# Mutations in a minibinder against an SCP2 domain-containing protein

The binder covered a largely helical surface of an SCP2 domain-containing protein from an Acidimicrobiia bacterium, where a hydrophobic patch was bordered by loops and acidic side chains.

Target sequence: MGPHPFLSPEWIEAALVLREELASAAPIPVHVARVNLVVTDTPFDDGQFRAYIDTEAGGPLPIPGTLDNADATVILDYPAALAAFVTDDPDIVAHGFLTGTLRVDGDLALVLILFGEGMTDEQAAFARHAQTRLRAITILSED

Starting binder sequence: SRRRKLTREEREERRRVADRVLRRIRRRIVDAIDRHGDDGDDEEVRFLILLYPKLSTILRPQLQ

Predicted complex (target, then binder):
Amino acid sequence: MGPHPFLSPEWIEAALVLREELASAAPIPVHVARVNLVVTDTPFDDGQFRAYIDTEAGGPLPIPGTLDNADATVILDYPAALAAFVTDDPDIVAHGFLTGTLRVDGDLALVLILFGEGMTDEQAAFARHAQTRLRAITILSED
Amino acid sequence: SRRRKLTREEREERRRVADRVLRRIRRRIVDAIDRHGDDGDDEEVRFLILLYPKLSTILRPQLQ
Repeated sequence: MGPHPFLSPEWIEAALVLREELASAAPIPVHVARVNLVVTDTPFDDGQFRAYIDTEAGGPLPIPGTLDNADATVILDYPAALAAFVTDDPDIVAHGFLTGTLRVDGDLALVLILFGEGMTDEQAAFARHAQTRLRAITILSED
Repeated sequence: SRRRKLTREEREERRRVADRVLRRIRRRIVDAIDRHGDDGDDEEVRFLILLYPKLSTILRPQLQ
């Protein structure tokens, strides 16, 4: 598929296909984690996109939807979500946290573990591979 | 309200991660101050000095 705007309907469709392709290669989860993600101010639909990670039921990759009893909820605006999940720009993510455009309700340390601090070498390599694949389906500027 | 109880191992890992993250930020501050001594001005130092207490406040009590 050609690249699409991040979180556009076409992007989500391509990302779900990618998720299916990567599922068998995902390392066995080390952590029990249930984390909701809420992306605000998207340029699509009602301006909001919801996904979750459940390491025991859907693997480490996000899937559209919301969990009722998550360990944490990460609320972040559209640029912070792009920086966190596609372009890996930690300065943009940290700035969002400082200014309040990225917020974590619940277990912040679990979120940090899940997004890098607690990964095995195999999990980190898988995450880098998945991120490379996500970049390939995402329209990115050369800025 | 009902929270999932963490095992001892899970609590210890959260403490280790909080400590590691906060130590990394302190190291970045020191490194940025060393570089900045040549120019007089450093946005990175000001940013990190604001970031550290916000993270410290949230991470340390959360793990008790």

The 64-residue binder presented two helices to this surface. Helix 2 lay across the target's A94, F97, L98, L108, A109 and L112, while arginines on helix 1 paired with the target's D91, D107 and E117. All structures, and all gains, losses and ties in binding, were computed rather than measured. Each variant was made by mutating the best binder so far, termed the working design, and was compared with it.

1. E13A was predicted to weaken the complex greatly. On helix 1, E13 had hydrogen-bonded to target H31 and rested against both H31 and I113. Alanine cannot make that side-chain bond, which may have mattered in the starting arrangement, although the variant could not be placed reliably on the target.

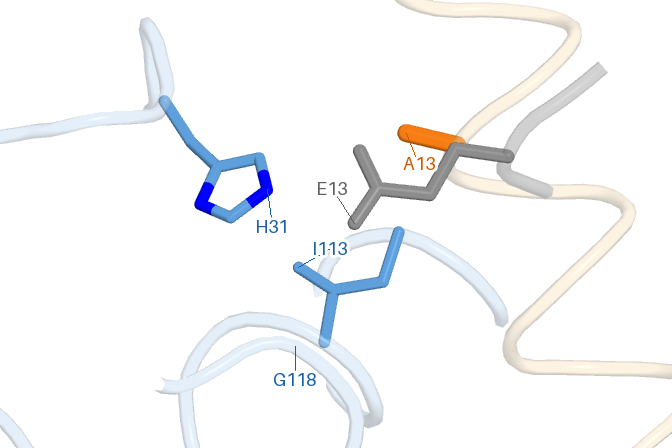
E13A laid onto the earlier pose, with the old side chain in gray, the new one in orange and target H31, I113 and G118 in blue. In every panel, a dashed line is a polar contact in that particular model; the text follows the consensus of the predictions, so the two can differ.

2. Next to the working design, the variant carrying V17I, L51K, L59I and L63S was predicted to bind worse. V17 had contacted target I113 and E117, L51 target F97, and L59 target L108, A109 and L112, whereas L63 only grazed the surface. A charged lysine facing the hydrophobic patch was a plausible liability, but no dependable pose emerged and no single mutation could be blamed.

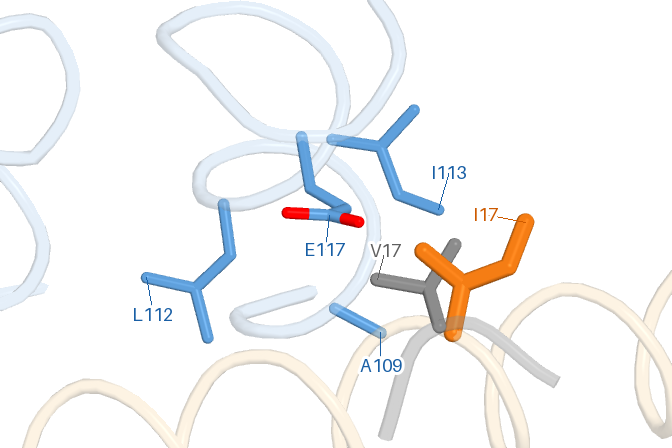
V17I beside target A109, L112, I113 and E117.

3. The binder was modified through R60D, and its predicted affinity fell. R60, on helix 2, had no persistent target contact, and the variant's placement was uncertain, so contacts did not explain the loss. Reversing a positive charge may have been unfavorable near an acidic surface.

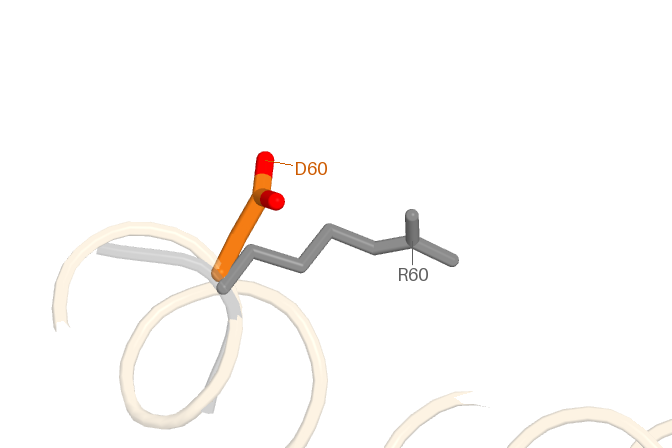
R60D, with no target residue close enough to be drawn.

4. Following D42A, the binder was expected to bind about as strongly as before. Neither side chain at this loop position engaged the target steadily. Binder Q62 lost its packing against target D107 at little apparent cost, and the mutation was not kept.

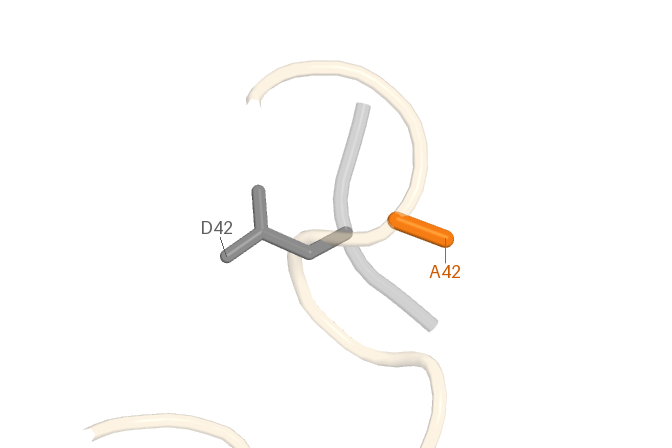
D42A, with no target residue within drawing range.

5. Together, R20Y, V21I, F47Y and L63V were expected to weaken the complex severely. R20 had formed a salt bridge and a backbone hydrogen bond with target E117, which V21 also touched, and F47 had lain against target A94, H95 and L98. Losing the charge pair or adding a hydroxyl to the packed ring could have contributed, but there was no trustworthy pose to distinguish these explanations.

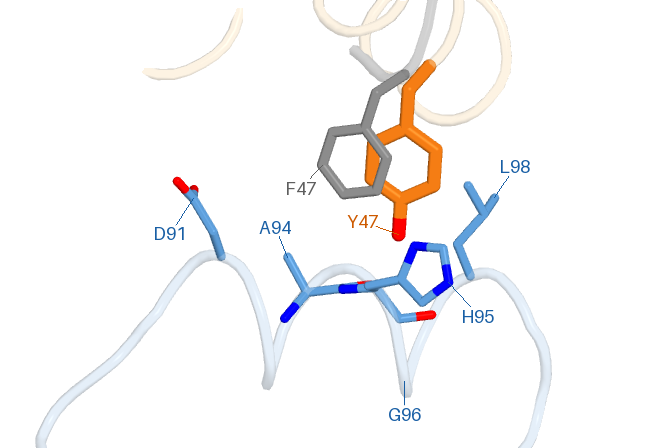
F47Y laid onto the earlier pose, near target D91, A94, H95 and L98.

6. Compared with the working design, the E10M variant was modelled as a weaker binder. E10, on helix 1, had only brushed target V32, and the methionine's contacts could not be established. So marginal an interaction offered little explanation.

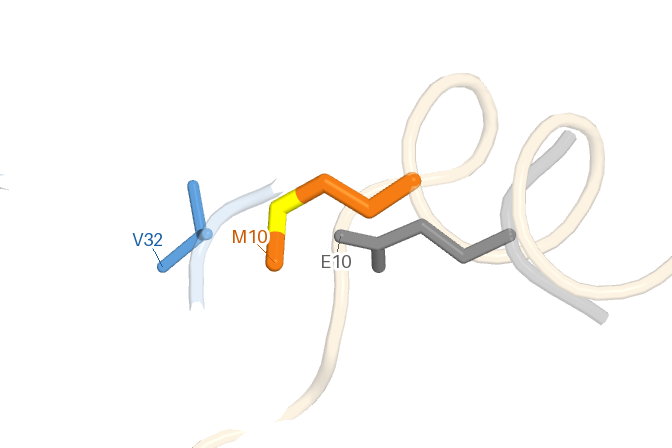
E10M beside target V32.

7. With E13T, V21L, L59I and Q62K, computed affinity fell sharply. The replaced residues included E13, hydrogen-bonded to target H31, and Q62, hydrogen-bonded to the backbone of target G106, while V21 and L59 had supplied packing. Disturbing both helices at once may have been costly, though the new binding geometry was unresolved.

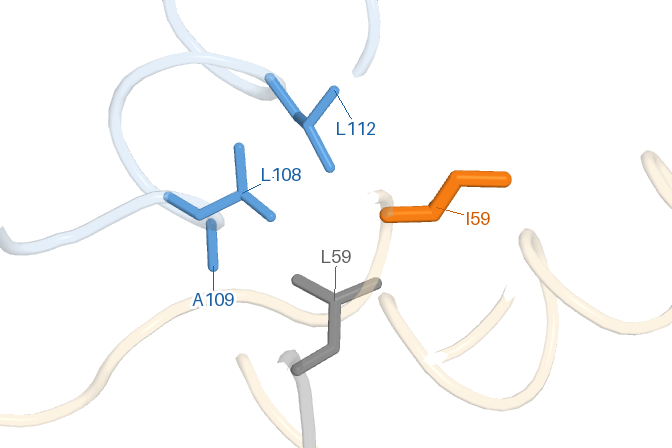
L59I laid onto the earlier pose, near target L108, A109 and L112.

8. Following K54E and L55M on helix 2, the binder was predicted to bind more weakly. K54 had packed against target F97 and L98 and hydrogen-bonded to their backbone, and L55 had touched the same phenylalanine. A glutamate side chain cannot donate such bonds, making K54E the likelier cause, but no reliable pose confirmed this. The starting sequence remained the working design.

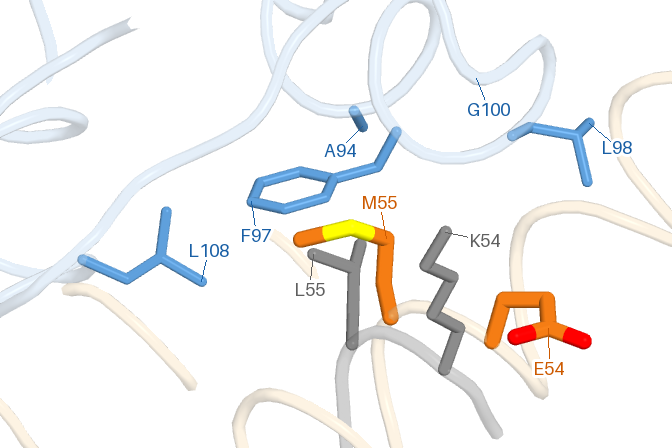
K54E and L55M near target F97, L98 and L108.

9. V17A was predicted to strengthen the complex. Valine had touched target I113 and E117, whereas alanine touched only I113, and the binder shifted. Binder R20 and R24 gained hydrogen bonds to the backbone of target G118 and E117, respectively, and E10 settled against target V32. Meanwhile, E13 lost its bond to target H31 and its packing against I113, and R14 left target A109. The smaller side chain probably let helix 1 seat more favorably, and this variant became the working design.

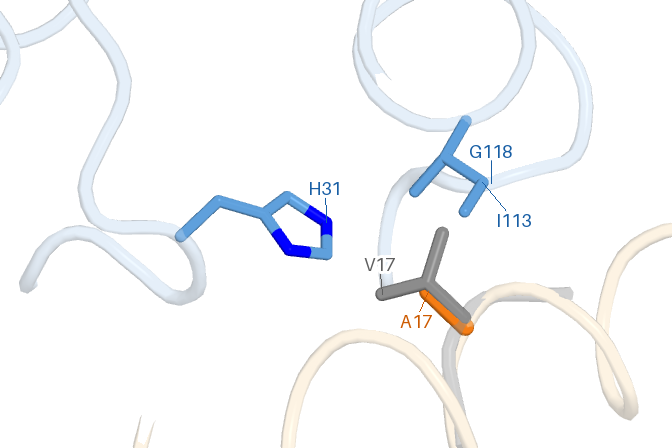
V17A, with the old binder laid onto the new pose, near target H31, I113 and G118.

10. Next to this new working design, the L55M variant was predicted to bind better. In the shifted pose, both leucine and methionine contacted target L112, and binder I25 lost contact with target E117 upon mutation. The contacts therefore did not explain the gain, although flexible methionine may have fitted the hydrophobic surface more easily. L55M was carried forward.

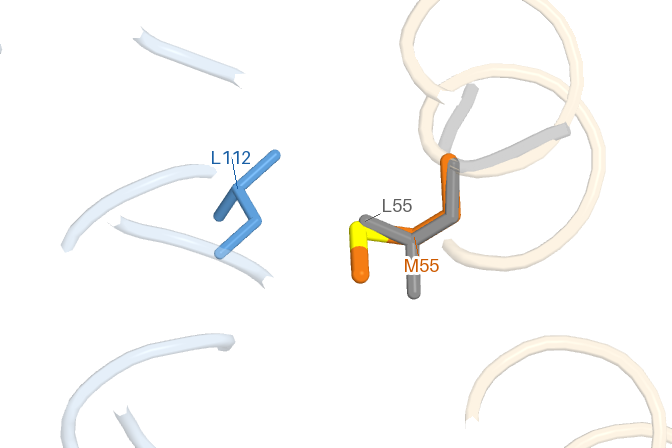
L55M beside target L112.

11. The binder was modified through R3T, E13A, F47M and I58V, and its predicted affinity rose. Each position gave up contacts: T3 lacked the arginine's salt bridge to target D107, A13 only skimmed target V30 and H31, M47 retained only target D91, and V58 lost target F97 while keeping L108, A109 and L112. Binder L59 also left target I113, but L50 gained target L98 and M55 gained target F97, suggesting a useful repacking of helix 2. E13A was perhaps tolerated because the bond to target H31 had already gone. All four mutations were kept, without individual credit.

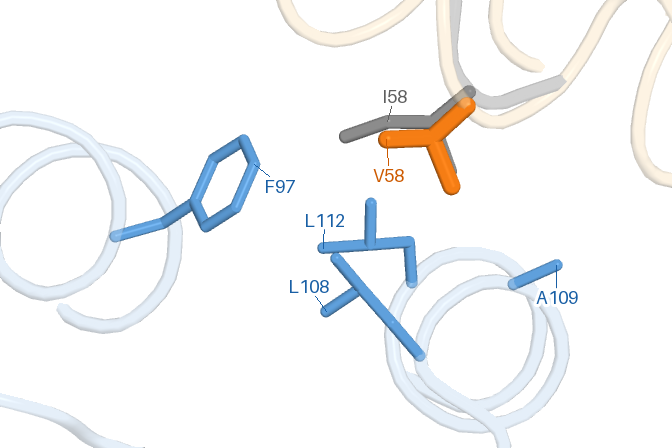
I58V among target F97, L108, A109 and L112.

12. Following R4Y, E10Q, R14K and L51M, binding was predicted to be far weaker. Loop residue R4 had paired with target D71 and bonded to the backbone of target V32, which E10 also touched. R14 had paired with target D107 while lying against L110 and I113, and L51 had covered target A94, F97 and L98. Tyrosine lacks arginine's charge and lysine its broad hydrogen-bonding group, so lost anchoring was plausible, though the variant could not be positioned with confidence.

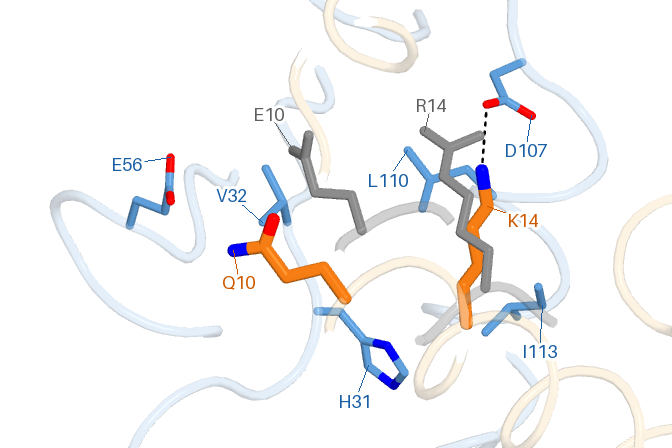
R14K and E10Q near target V32, D107, L110 and I113.

13. The reversion A17V was expected to weaken the complex. Valine reached target L112 and E117 as well as I113, but the pose shifted. Binder E10 left target V32, R14 left target I113, and R20 lost its bond to target G118. Binder R2 came against target N69 and the like-charged R34. Extra bulk at position 17 apparently bought local packing at the expense of the rest of helix 1, and alanine was retained.

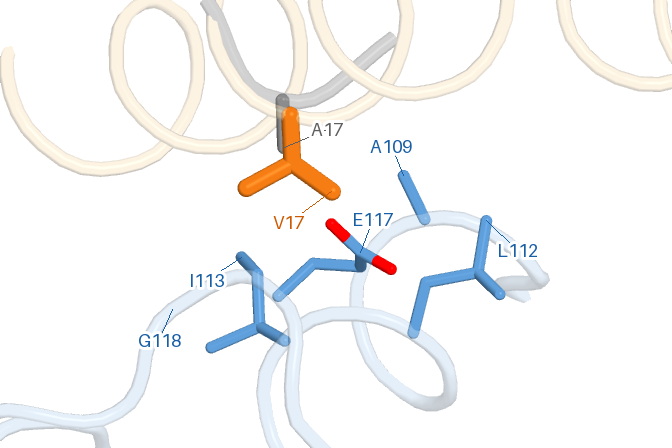
A17V, with the old binder laid onto the new pose, near target L112, I113 and E117.

14. Relative to the working design, the variant combining A13E, M47F, M55L and V58I had lower predicted affinity. E13 packed against target V30, F47 regained target H95 and L98, I58 regained target F97, and L59 regained target I113. However, position 55 lost target F97 and L50 lost target L98. Those losses may have outweighed the additions, but the mutations were not tested separately here.

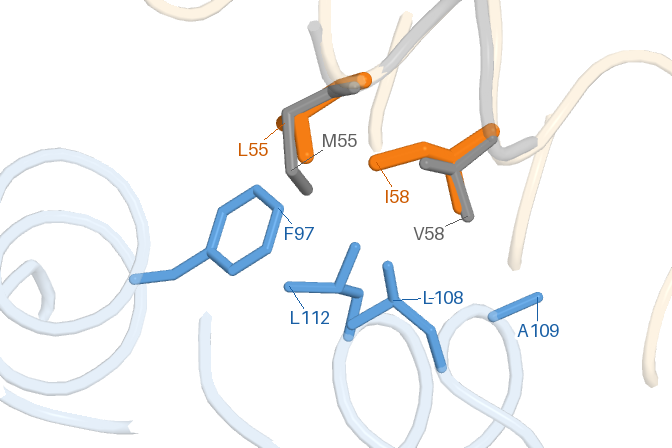
V58I and M55L near target F97, L108, A109 and L112.

15. With G40P and M47F, computed affinity rose. Methionine had reached only target D91, whereas phenylalanine also covered A94, H95 and L98, although binder L51 lost target L98. Loop position 40 made no lasting contact in either form. Broader aromatic packing, a stiffer loop or both could have accounted for the gain, and both mutations entered the working design.

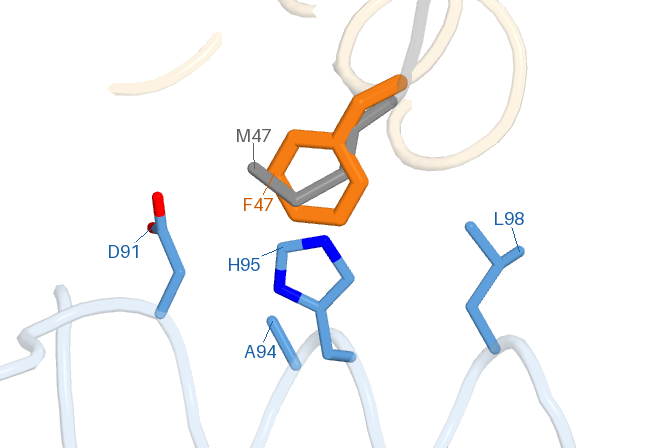
M47F against target D91, A94, H95 and L98.

16. Following F47I and L59E, the binder was predicted to bind much more weakly. The mutations removed the ring spanning target D91, A94, H95 and L98 and put a carboxylate where leucine had met target A109. Either could have disrupted the packing of helix 2, but no credible pose was obtained.

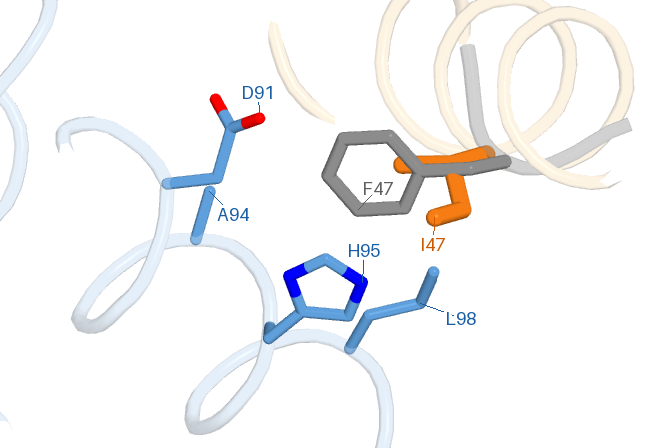
F47I laid onto the earlier pose, near target D91, A94, H95 and L98.

The best design overall was variant 15, which differed from the start by R3T, E13A, V17A, G40P, L55M and I58V. Its interface was modelled with confidence, and it was predicted to bind far better than the starting binder.

Final binder sequence: SRTRKLTREEREARRRAADRVLRRIRRRIVDAIDRHGDDPDDEEVRFLILLYPKMSTVLRPQLQ

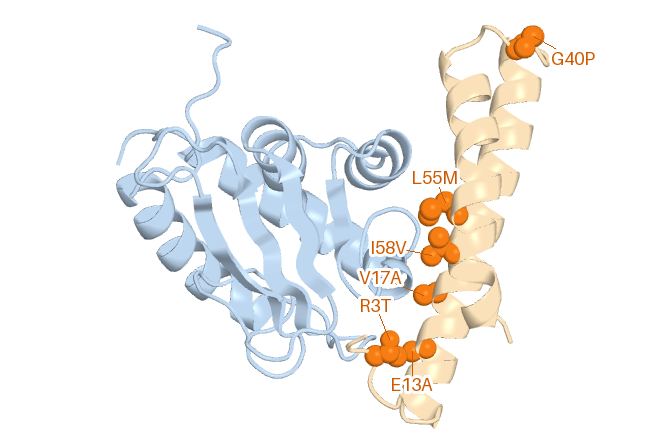
The whole final complex, with the target in pale blue, the binder in pale orange and side chains that differ from the start as orange spheres.

The predictions favored a hydrophobic helix flanked by positively charged anchors. In the final model, binder R4 paired with target D71, R14 with target D107, R24 with target D121, and R28 with target D91 and E117, while R20 and R24 bonded to the backbone of the target's E117–M119 loop. The clearest preferences, each isolated by a single mutation, were for a small alanine at binder position 17, facing target I113, and methionine at position 55, facing target L112.

Evidence from combined mutations was less direct, but was consistent with phenylalanine at binder position 47, lysine at 54 and aliphatic side chains at 51, 58 and 59. The predictions disfavored extra bulk at 17, methionine at 10 and aspartate at 60, along with combinations that replaced interface arginines at 4, 14 or 20, placed a charge at 51 or 59, or reversed the charge at 54. Position 13 depended on context: alanine was costly in the starting design but acceptable, alongside other mutations, after the binder had shifted.